Target, a biotin attachment protein from Bacteroidota (possibly a single domain of it): MLHATAGAGPARRVDLTPRGGGPPLLNDVPIEWDIQPTGSRTFHVLAEGRSLTAELVEIDRAAKTVRLLVSGTEFTVQLKDRFDLLLEQMGMSGAGAKQLTELKAPMPGLVVGVRVEPGQHVLKGEPLLVLEAMKMENILKAPADATVKAIRVGLRDNVQKGQVLITF

Starting design, a 71-residue minibinder: SLAAELAAAARWRRRQRGGRRGYPRALRRARREERERAGPRVRRRDREIIEEETLLWAALAYVLSSVVPPQ

The two are predicted to dock like this:
């Protein structure tokens, strides 16, 4: 399940693998189209009786943004999964993160990547650790500039919500 | 042209009848089976590819719903 927005446009839910099977859903409504690759970054799209071309301009997996050129118009789509939304809720619940001292797991998952080492200086937004949750990899980023003091977990460790992963 | 639009509509209708297998679903199934055979390094690269394709498909769904609204 992903939440998608582009600029000032409406937010929509996209479910590419709905429970019980069936076609992808957009705001819980089934969608069916025919998308054929025509090159490494280009696609021919048949949708609602129309023929369109689409080009992938850029994917930023870390930021979860996709830039597309569709029929001459460029779109920048921001995607958020449940993990991203939980992080936003934690920030909106309102103890502002003043001094970064610990990185904790926002949900249960498996550690599938460690991108930093003890003693390493990191900048805000720099990838620290990758968790696999809900069959997707989720990159945990530094919420502020800091120096890594200790890494409490390793590759293939299962972690629980609230478990300390990295100290600063 | 009209001929191109009619040909596209005909292909679209044929695909609607021919199946419901979305590209990301079939790709995910094949990638999962490959991961079970392959080592950890191959599995990590396959996940990165699947994640990018998932983002691409979700973004395409959003944009196409805005560009080609249902009649």
């Amino acid at each position: 399940m992903l939440h998608a927005t582009a600029g000032a446009g409406p937010a929509r839910r996209v479910d590419l693998t709905p429970r019980g099977g069936g076609p992808p859903l957009l705001n819980d409504v089934p969608i069916e189209w025919d998308i054929q690759p025509t090159g490494s970054r280009t696609f021919h799209v048949l949708a609602e009786g129309r023929s369109l071309t689409a080009e992938l301009v850029e994917i930023d997996r870390a930021a979860k943004t996709v830039r597309l050129l569709v029929s001459g118009t460029e779109f920048t789509v921001q995607l958020k999964d449940r993990f991203d939304l939980l992080l936003e809720q934690m920030g909106m619940s309102g103890a502002g993160a003043k001094q970064l001292t610990e990185l904790k797991a926002p949900m249960p998952g498996l550690v599938v990547g460690v991108r930093v080492e003890p003693g390493q200086h990191v900048l805000k937004g720099e990838p620290l650790l990758v968790l696999e949750a809900m069959k997707m990899e989720n990159i945990l980023k530094a919420p502020a500039d800091a120096t890594v003091k200790a890494i409490r977990v390793g590759l293939r460790d299962n972690v629980q919500k609230g478990q300390v992963l990295i100290t600063f | 042209s009209l001929a191109a639009e009619l040909a596209a509509a005909a292909r679209w209708r044929r695909r609607q009848r021919g199946g419901r297998r979305g590209y990301p679903r079939a790709l995910r199934r094949a990638r999962r089976e490959e991961r079970e055979r392959a080592g950890p390094r191959v599995r990590r690269r396959d996940r990165e590819i699947i994640e990018e394709e998932t983002l691409l498909w979700a973004a395409l769904a959003y944009v196409l719903s805005s560009v080609v609204p249902p009649q």

The site is a largely hydrophobic surface built mainly from strands, including target V14, I35, V45, V66, L68, V70, F75, V77 and L79. The binder lays its third helix across it, using mostly nonpolar side chains from L55 to V67. Earlier in that helix, charged residues meet target R61, E132 and E137. All structures and binding outcomes here are computational predictions, and none has been measured. Each mutant is made from and compared with the baseline, the best design up to that point.

## Mutant 1: Q16F and Y62A

In terms of predicted binding, Q16F with Y62A is neither a gain nor a loss relative to the starting design. Binder position 16, in helix 1, has no stable contact as either residue. Binder Y62 lies against target A4, T5, A6, R12 and V77 and hydrogen-bonds to the P10 backbone, whereas alanine only grazes A4 and R12. The binder shifts, and the contacts do not explain why losing the ring has no net cost. Neither mutation is kept.

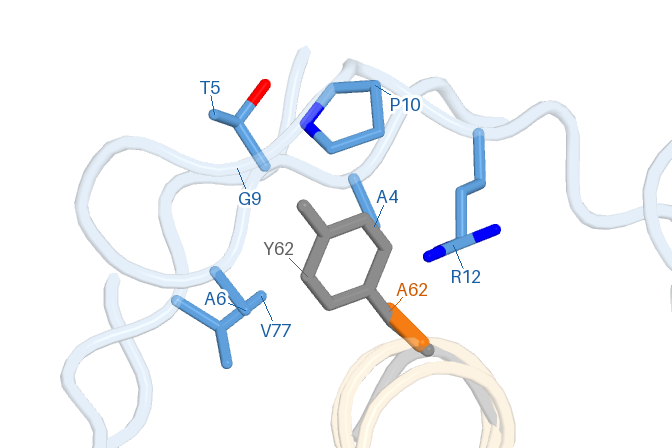
Y62A near target A4, R12 and V77, with the old side chain in gray, the new one in orange and target residues in blue. Dashes in these pictures mark polar contacts in a single prediction; the text goes by what most predictions agree on, which may be fewer bonds.

## Mutant 2: Q16L and E48R

Q16L with E48R probably leaves the binder holding the target just as tightly, according to the prediction. The new leucine brushes target P23. In helix 3, binder E48 forms a salt bridge with target R61, and arginine keeps the contact but puts two positive charges together. The binder shifts and appears to tolerate this, although the two mutations could offset each other. The baseline is unchanged.

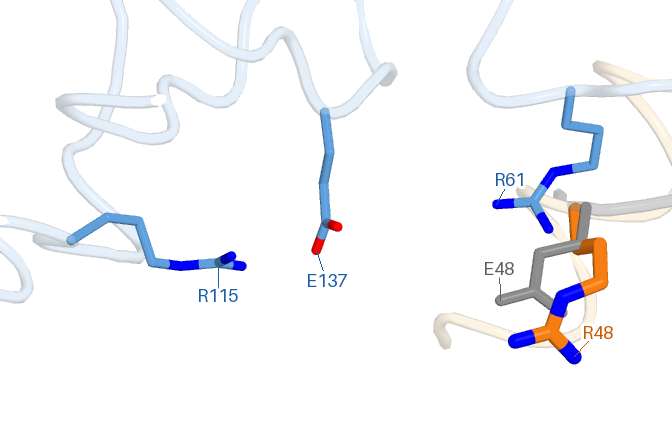
E48R with target R61, R115 and E137.

## Mutant 3: R20K

The binder receives R20K, and the computed outcome for binding is no change. Binder R20, in helix 2, forms a salt bridge with target E32, while lysine finds no lasting partner despite its matching charge. As the binder moves, its L64 reaches target I35 and its S65 replaces its W57 against target W33. The salt bridge seems dispensable, and the mutation is not retained.

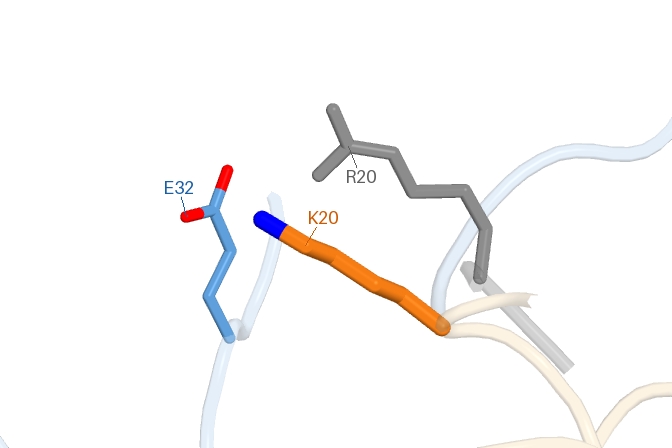
R20K with target E32.

## Mutant 4: A58L

Against the target, the A58L mutant is predicted to perform worse than the baseline. Binder A58 points its methyl group from helix 3 toward target V14 and L79. With leucine, the binder cannot be placed reliably. The helix probably sits too close to the target here to admit a larger side chain, even a hydrophobic one. Alanine stays.

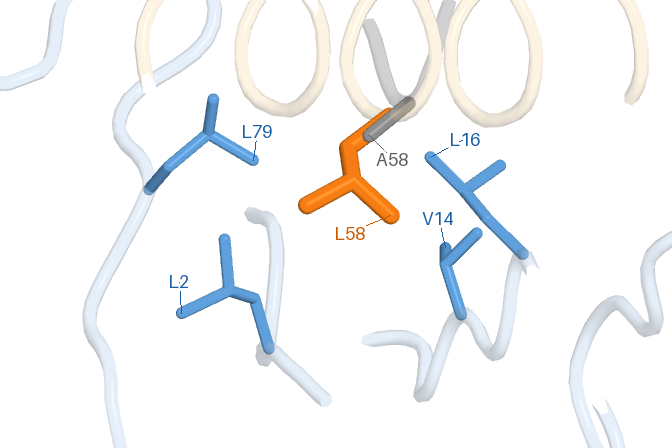
A58L among target L2, V14, L16 and L79.

## Mutant 5: Y23F and E51Q

When Y23F and E51Q are introduced, the modelled complex is tighter. Binder Y23, in helix 2, has no stable contact, but in the shifted complex F23 nestles against target L16, P24, I31 and I35, and its backbone hydrogen-bonds to that of target W33. Losing the hydroxyl plausibly suits this nonpolar patch.

Binder E51 forms a salt bridge with target R61 and a hydrogen bond to the target E137 backbone, but lies near the negative charge of E137. Neutral Q51 gives up both bonds and the repulsion, and rests against target R61 and M136. Either mutation could account for the gain, and both enter the baseline.

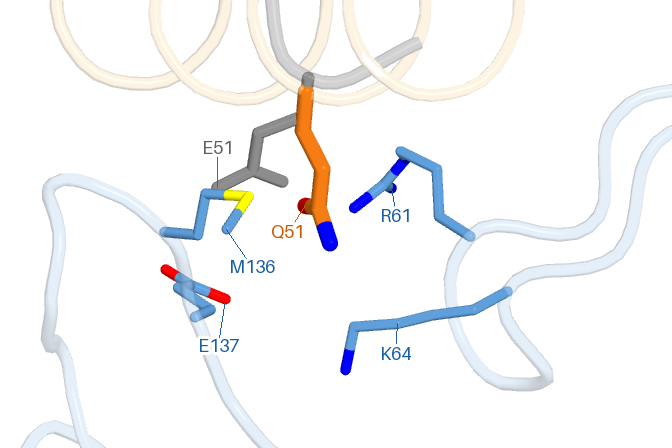
E51Q with target R61, K64, M136 and E137.

## Mutant 6: T54I

Following T54I, the binder is expected to bind as tightly as the baseline. Binder T54, in helix 3, only skims target L2 and L16, while the more hydrophobic isoleucine meets target M136. The binder shifts so that its W12 reaches target P24 and W33, but its F23 leaves target I31 and I35. These exchanges may cancel out, and threonine stays.

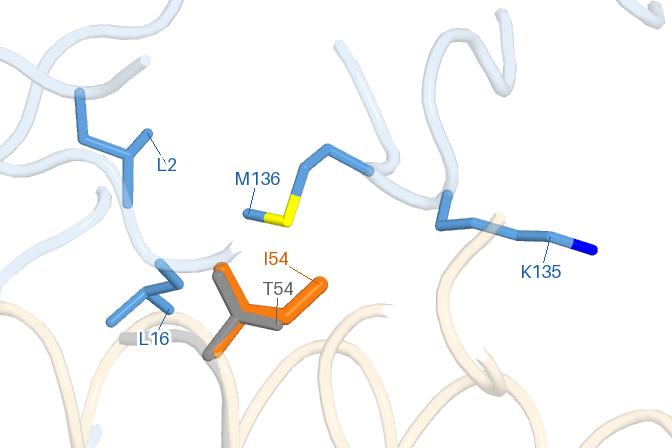
T54I with target L2, L16, K135 and M136.

## Mutant 7: R11I

For predicted binding, R11I is neither an advance nor a setback. Neither side chain engages the target consistently from this helix 1 position, so the added hydrophobic group has no evident partner. Elsewhere, binder Q51 gains a hydrogen bond to the target E137 backbone, while binder F23 loses much of its nonpolar patch. The mutation is dropped.

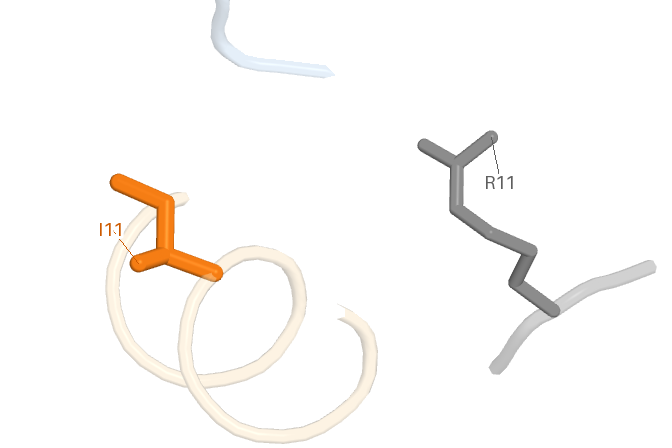
R11I, with the old binder laid onto the new pose and no target residue close enough to draw.

## Mutant 8: Q51Y

Q51Y probably leaves the binder attached less tightly, as modelled. Binder Q51 fits against target R61 and M136, and the tyrosine mutant yields no dependable arrangement of the complex. Glutamate and glutamine, similar in size and flexibility, are both accommodated here, which suggests that a rigid aromatic ring is too bulky. Glutamine is retained.

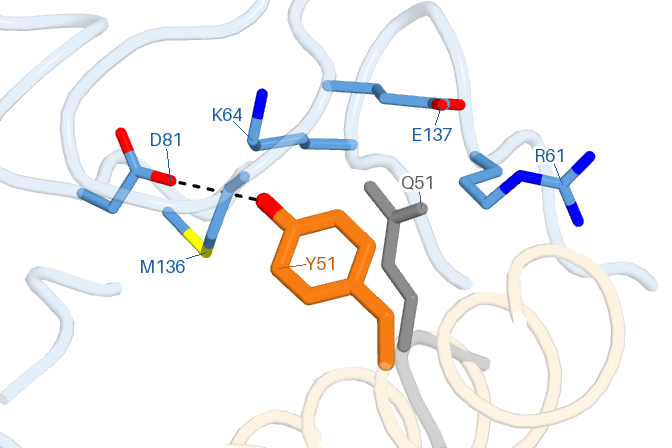
Q51Y with target R61, K64, D81, M136 and E137.

## Mutant 9: G22W and V63M

G22W and V63M are made together, and the predicted outcome is a decline in binding. Binder G22, in helix 2, lightly contacts target W33, D34 and I35, while tryptophan leans on target P37. In helix 3, M63 keeps the valine's partners, target L68, V70 and F75, and adds V77.

However, binder F23 loses target I31 and I35, and binder S66 loses a hydrogen bond to target R12. Extra bulk at either position may disturb the fit, but the effects cannot be separated. Both mutations are discarded.

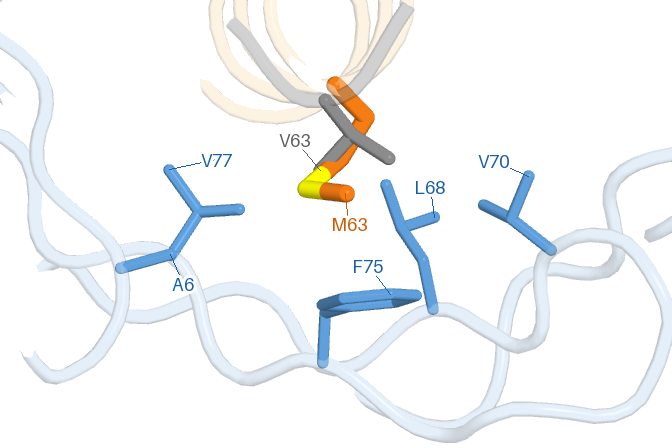
V63M among target L68, V70, F75 and V77.

## Mutant 10: R44M and R47M

The mutant carrying R44M and R47M is computed to fare worse against the target than the baseline. In helix 3, binder R47 forms a salt bridge with target E132, and binder R44 grazes target E137. With methionines, no reliable binding geometry emerges. Methionine is long but uncharged, so a loss of attraction to this acidic patch is a likely cause, though neither mutation is isolated. Both arginines stay.

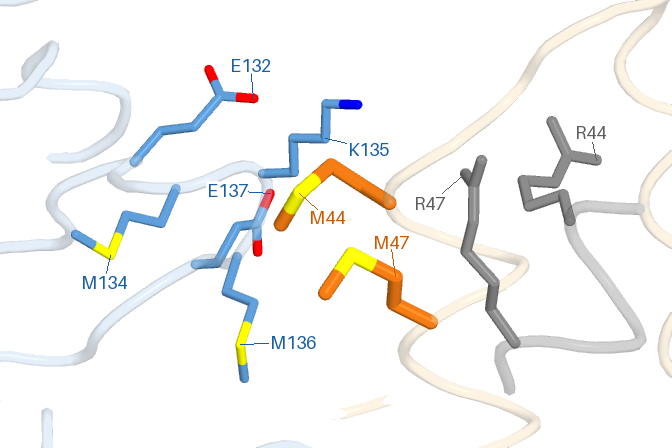
R44M and R47M with target E132, K135 and E137.

## Mutant 11: A58G

When A58G is introduced, the predicted strength of the complex is no different. Binder A58 rests on target V14, whereas glycine makes only glancing contact with target L2, V14, L16 and L79. The binder shifts, bringing its T54 against target L2. Taken with A58L, this suggests a tight space where removing a methyl group is easier than adding bulk. The baseline keeps alanine.

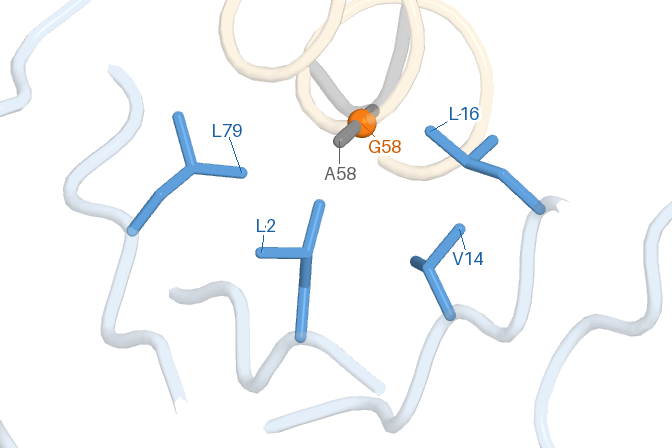
A58G among target L2, V14, L16 and L79.

## Mutant 12: G22K and Y62E

Following G22K and Y62E, the binder is expected to hold the target as firmly as the baseline does. Lysine makes fuller contact with target D34 than glycine did. Binder E62 loses the tyrosine's hydrogen bonds to the target A6 and P10 backbones, but remains against target A4, A6, R12 and V77 and forms a salt bridge with R12. Charge pairing may make up for the missing ring. Neither mutation is carried forward.

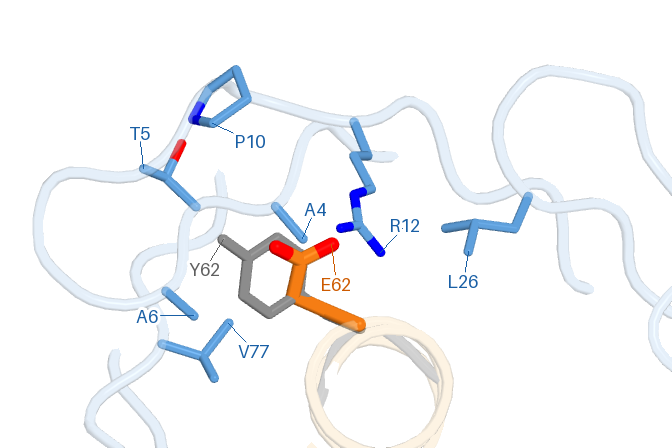
Y62E with target A4, A6, P10, R12 and V77.

## Mutant 13: D46L

In terms of computed binding, D46L is an improvement over the baseline. Neither residue at this helix 3 position has a steady partner on the target, and binder F23 and P24 each lose some contact as the binder shifts, so the contacts do not explain the gain. Leucine favors helices more than aspartate does and may stabilize the binder itself. D46L joins the baseline.

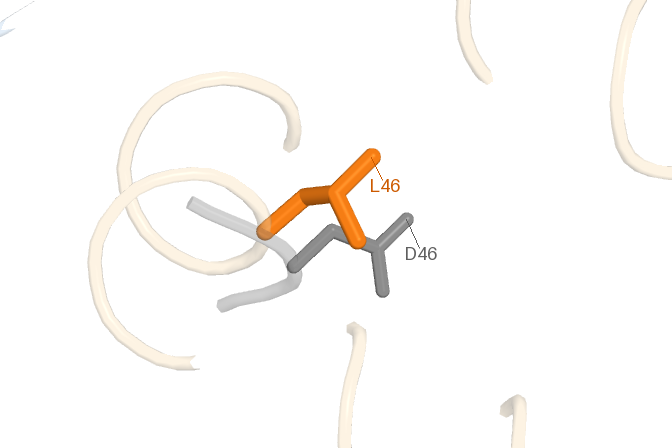
D46L, with no target residue close enough to draw.

## Mutant 14: R20F

R20F is predicted to leave the binder gripping the target more tightly. In this baseline, binder R20 has no persistent contact. Phenylalanine settles against target L16, P24, I31 and I35, the patch that binder F23 occupies in mutant 5, and its backbone hydrogen-bonds to target D34 and I35. The neighboring binder R21 gains hydrogen bonds to target I31 and D34, although binder S65, V67 and V68 lose contacts.

Since lysine brings no gain at position 20 in the starting design, the inference is that an aromatic ring suits this nonpolar patch better than a charged chain does. R20F is kept.

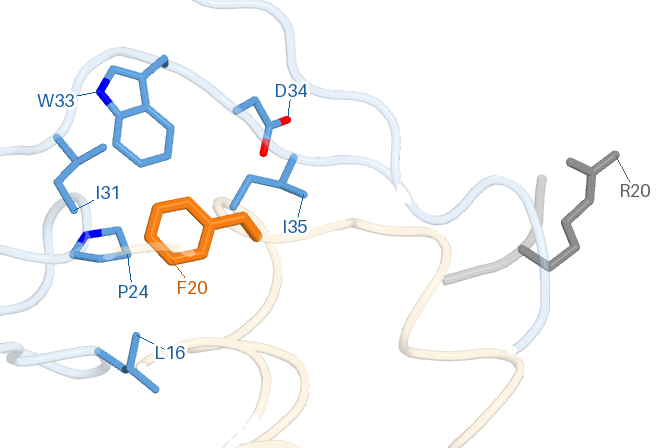
R20F with target L16, P24, I31, D34 and I35, the old binder laid onto the new pose.

## Mutant 15: E33Y and V68M

The binder takes on E33Y and V68M, and the modelled outcome is improved binding. Binder position 33, in helix 2, makes no stable contact before or after. In the loop following helix 3, binder V68 contacts target A47, while the longer, flexible methionine also reaches target W33, V45 and L52. Binder V67 regains target F75. Fuller coverage of this hydrophobic surface is a plausible cause, but an indirect contribution from E33Y cannot be excluded. Both are carried forward.

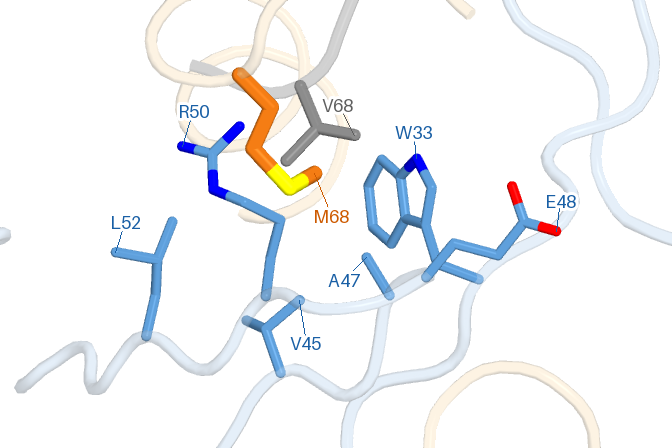
V68M with target W33, V45, A47 and L52.

## Mutant 16: R15G

Against the target, the R15G mutant is predicted to perform on par with the baseline. Binder position 15, in helix 1, has no regular contact in either form, and elsewhere binder L55 loses touch with target R61. Glycine tends to loosen helices, but no net penalty is apparent here. Arginine remains.

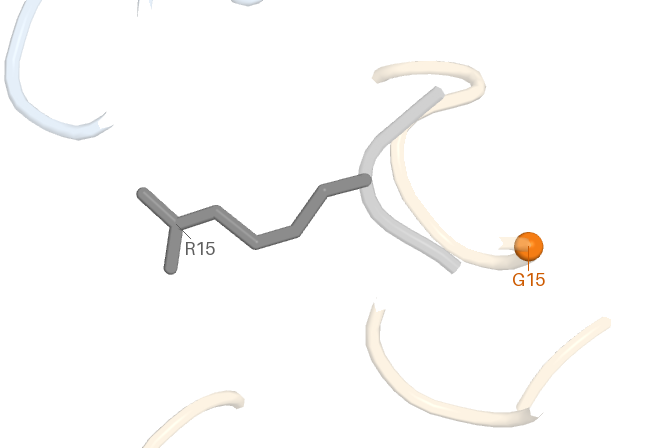
R15G, with the old binder laid onto the new pose and no target residue near enough to show.

## Mutant 17: R47P

When R47P is introduced, the computed complex is weaker. Binder R47 forms a salt bridge with target E132 and a hydrogen bond to the target K135 backbone, and proline supplies neither. Salt bridges from binder R44 to target E137 and from binder E52 to target R61 also disappear. Proline lacks a backbone amide hydrogen and may distort helix 3. The decline also fits a need for positive charge here, as mutant 10 suggests. R47 is retained.

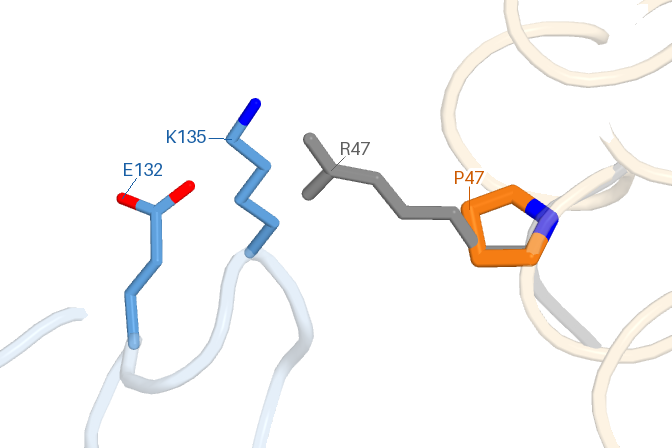
R47P with target E132 and K135.

## Mutant 18: S65V

Following S65V, the binder is expected to bind just as tightly as the baseline. Binder S65, late in helix 3, brushes target R12, L26 and W33. Valine sits more firmly against L26 and W33, as suits a nonpolar side chain, but the adjacent binder L64 loses target V70. The gain and loss may balance, and serine stays.

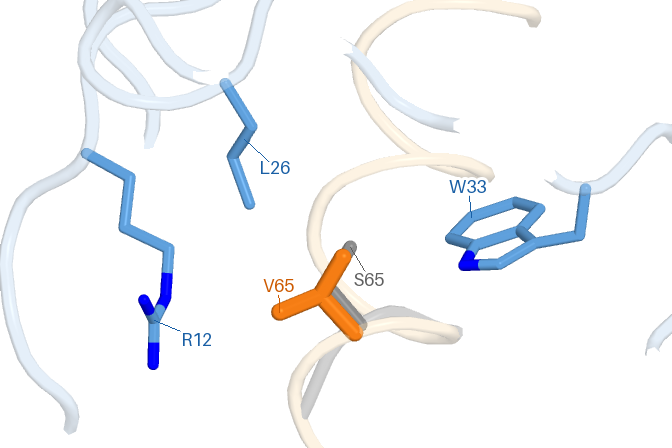
S65V with target R12, L26 and W33.

## Mutant 19: Q16L

In terms of predicted binding, Q16L is a step forward from the baseline. Neither glutamine nor leucine at binder position 16 holds a contact with the target, but the neighboring binder R17 now lies against target F43. The effect is probably indirect, perhaps through the stability or placement of helix 1. Hydrophobic residues here bring no net gain in mutants 1 and 2, where both the baseline and the accompanying mutations differ, so the benefit may depend on context. Q16L is kept.

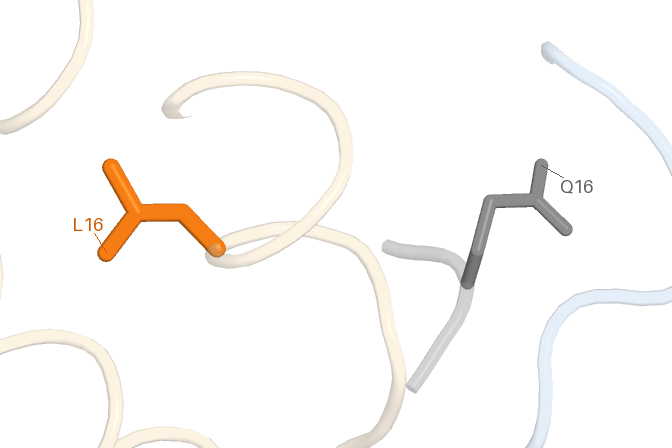
Q16L, with the old binder laid onto the new pose and no target residue close enough to draw.

## Final design

The best design overall carries Q16L, R20F, Y23F, E33Y, D46L, E51Q and V68M. It is predicted to bind far better than the starting design, and its interface is modelled with confidence.

Final sequence: SLAAELAAAARWRRRLRGGFRGFPRALRRARRYERERAGPRVRRRLREIIQEETLLWAALAYVLSSVMPPQ

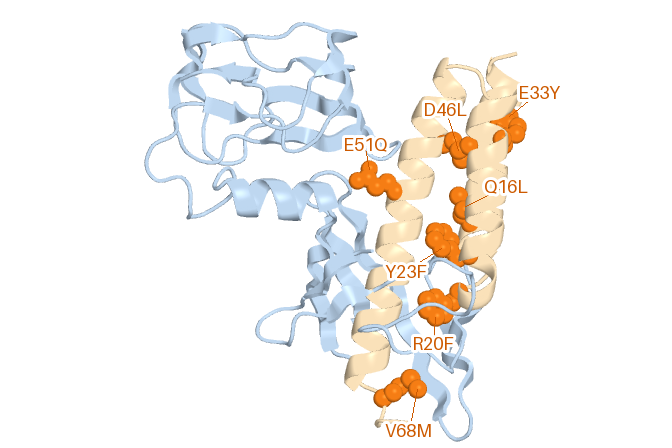
The whole final complex, with the target in pale blue, the binder in pale orange and side chains that differ from the start as orange spheres.

## What the target wants from a binder

The predictions favor a hydrophobic helix face across the target's strands. Binder L55, L56, W57, A59, L60, V63 and L64 supply it, covering target residues that include I35, F43, V66, L68, V70 and F75. Binder position 58, over target V14, does best with a small residue, alanine or glycine. Binder position 65 accepts serine or valine, and position 62 appears permissive, although its replacements are seen only in double mutants.

Beside this core, the predictions favor phenylalanine at binder position 20, against target L16, P24, I31 and I35. Binder F23 beside it, and binder M68 against target W33, V45, A47 and L52, each belong to a favored pair of mutations. Leucines at binder positions 16 and 46 appear to help without direct contact.

At the charged end of the site, the favored arrangement pairs binder R44 and R47 with target E137 and E132, and places a neutral glutamine at binder position 51 against target R61 and M136. Binder E48 and E52 pair with target R61, though the E48 salt bridge may be dispensable. The predictions argue against bulky side chains at binder positions 51 and 58, proline at 47, removing both charges at 44 and 47, and combining tryptophan at 22 with methionine at 63.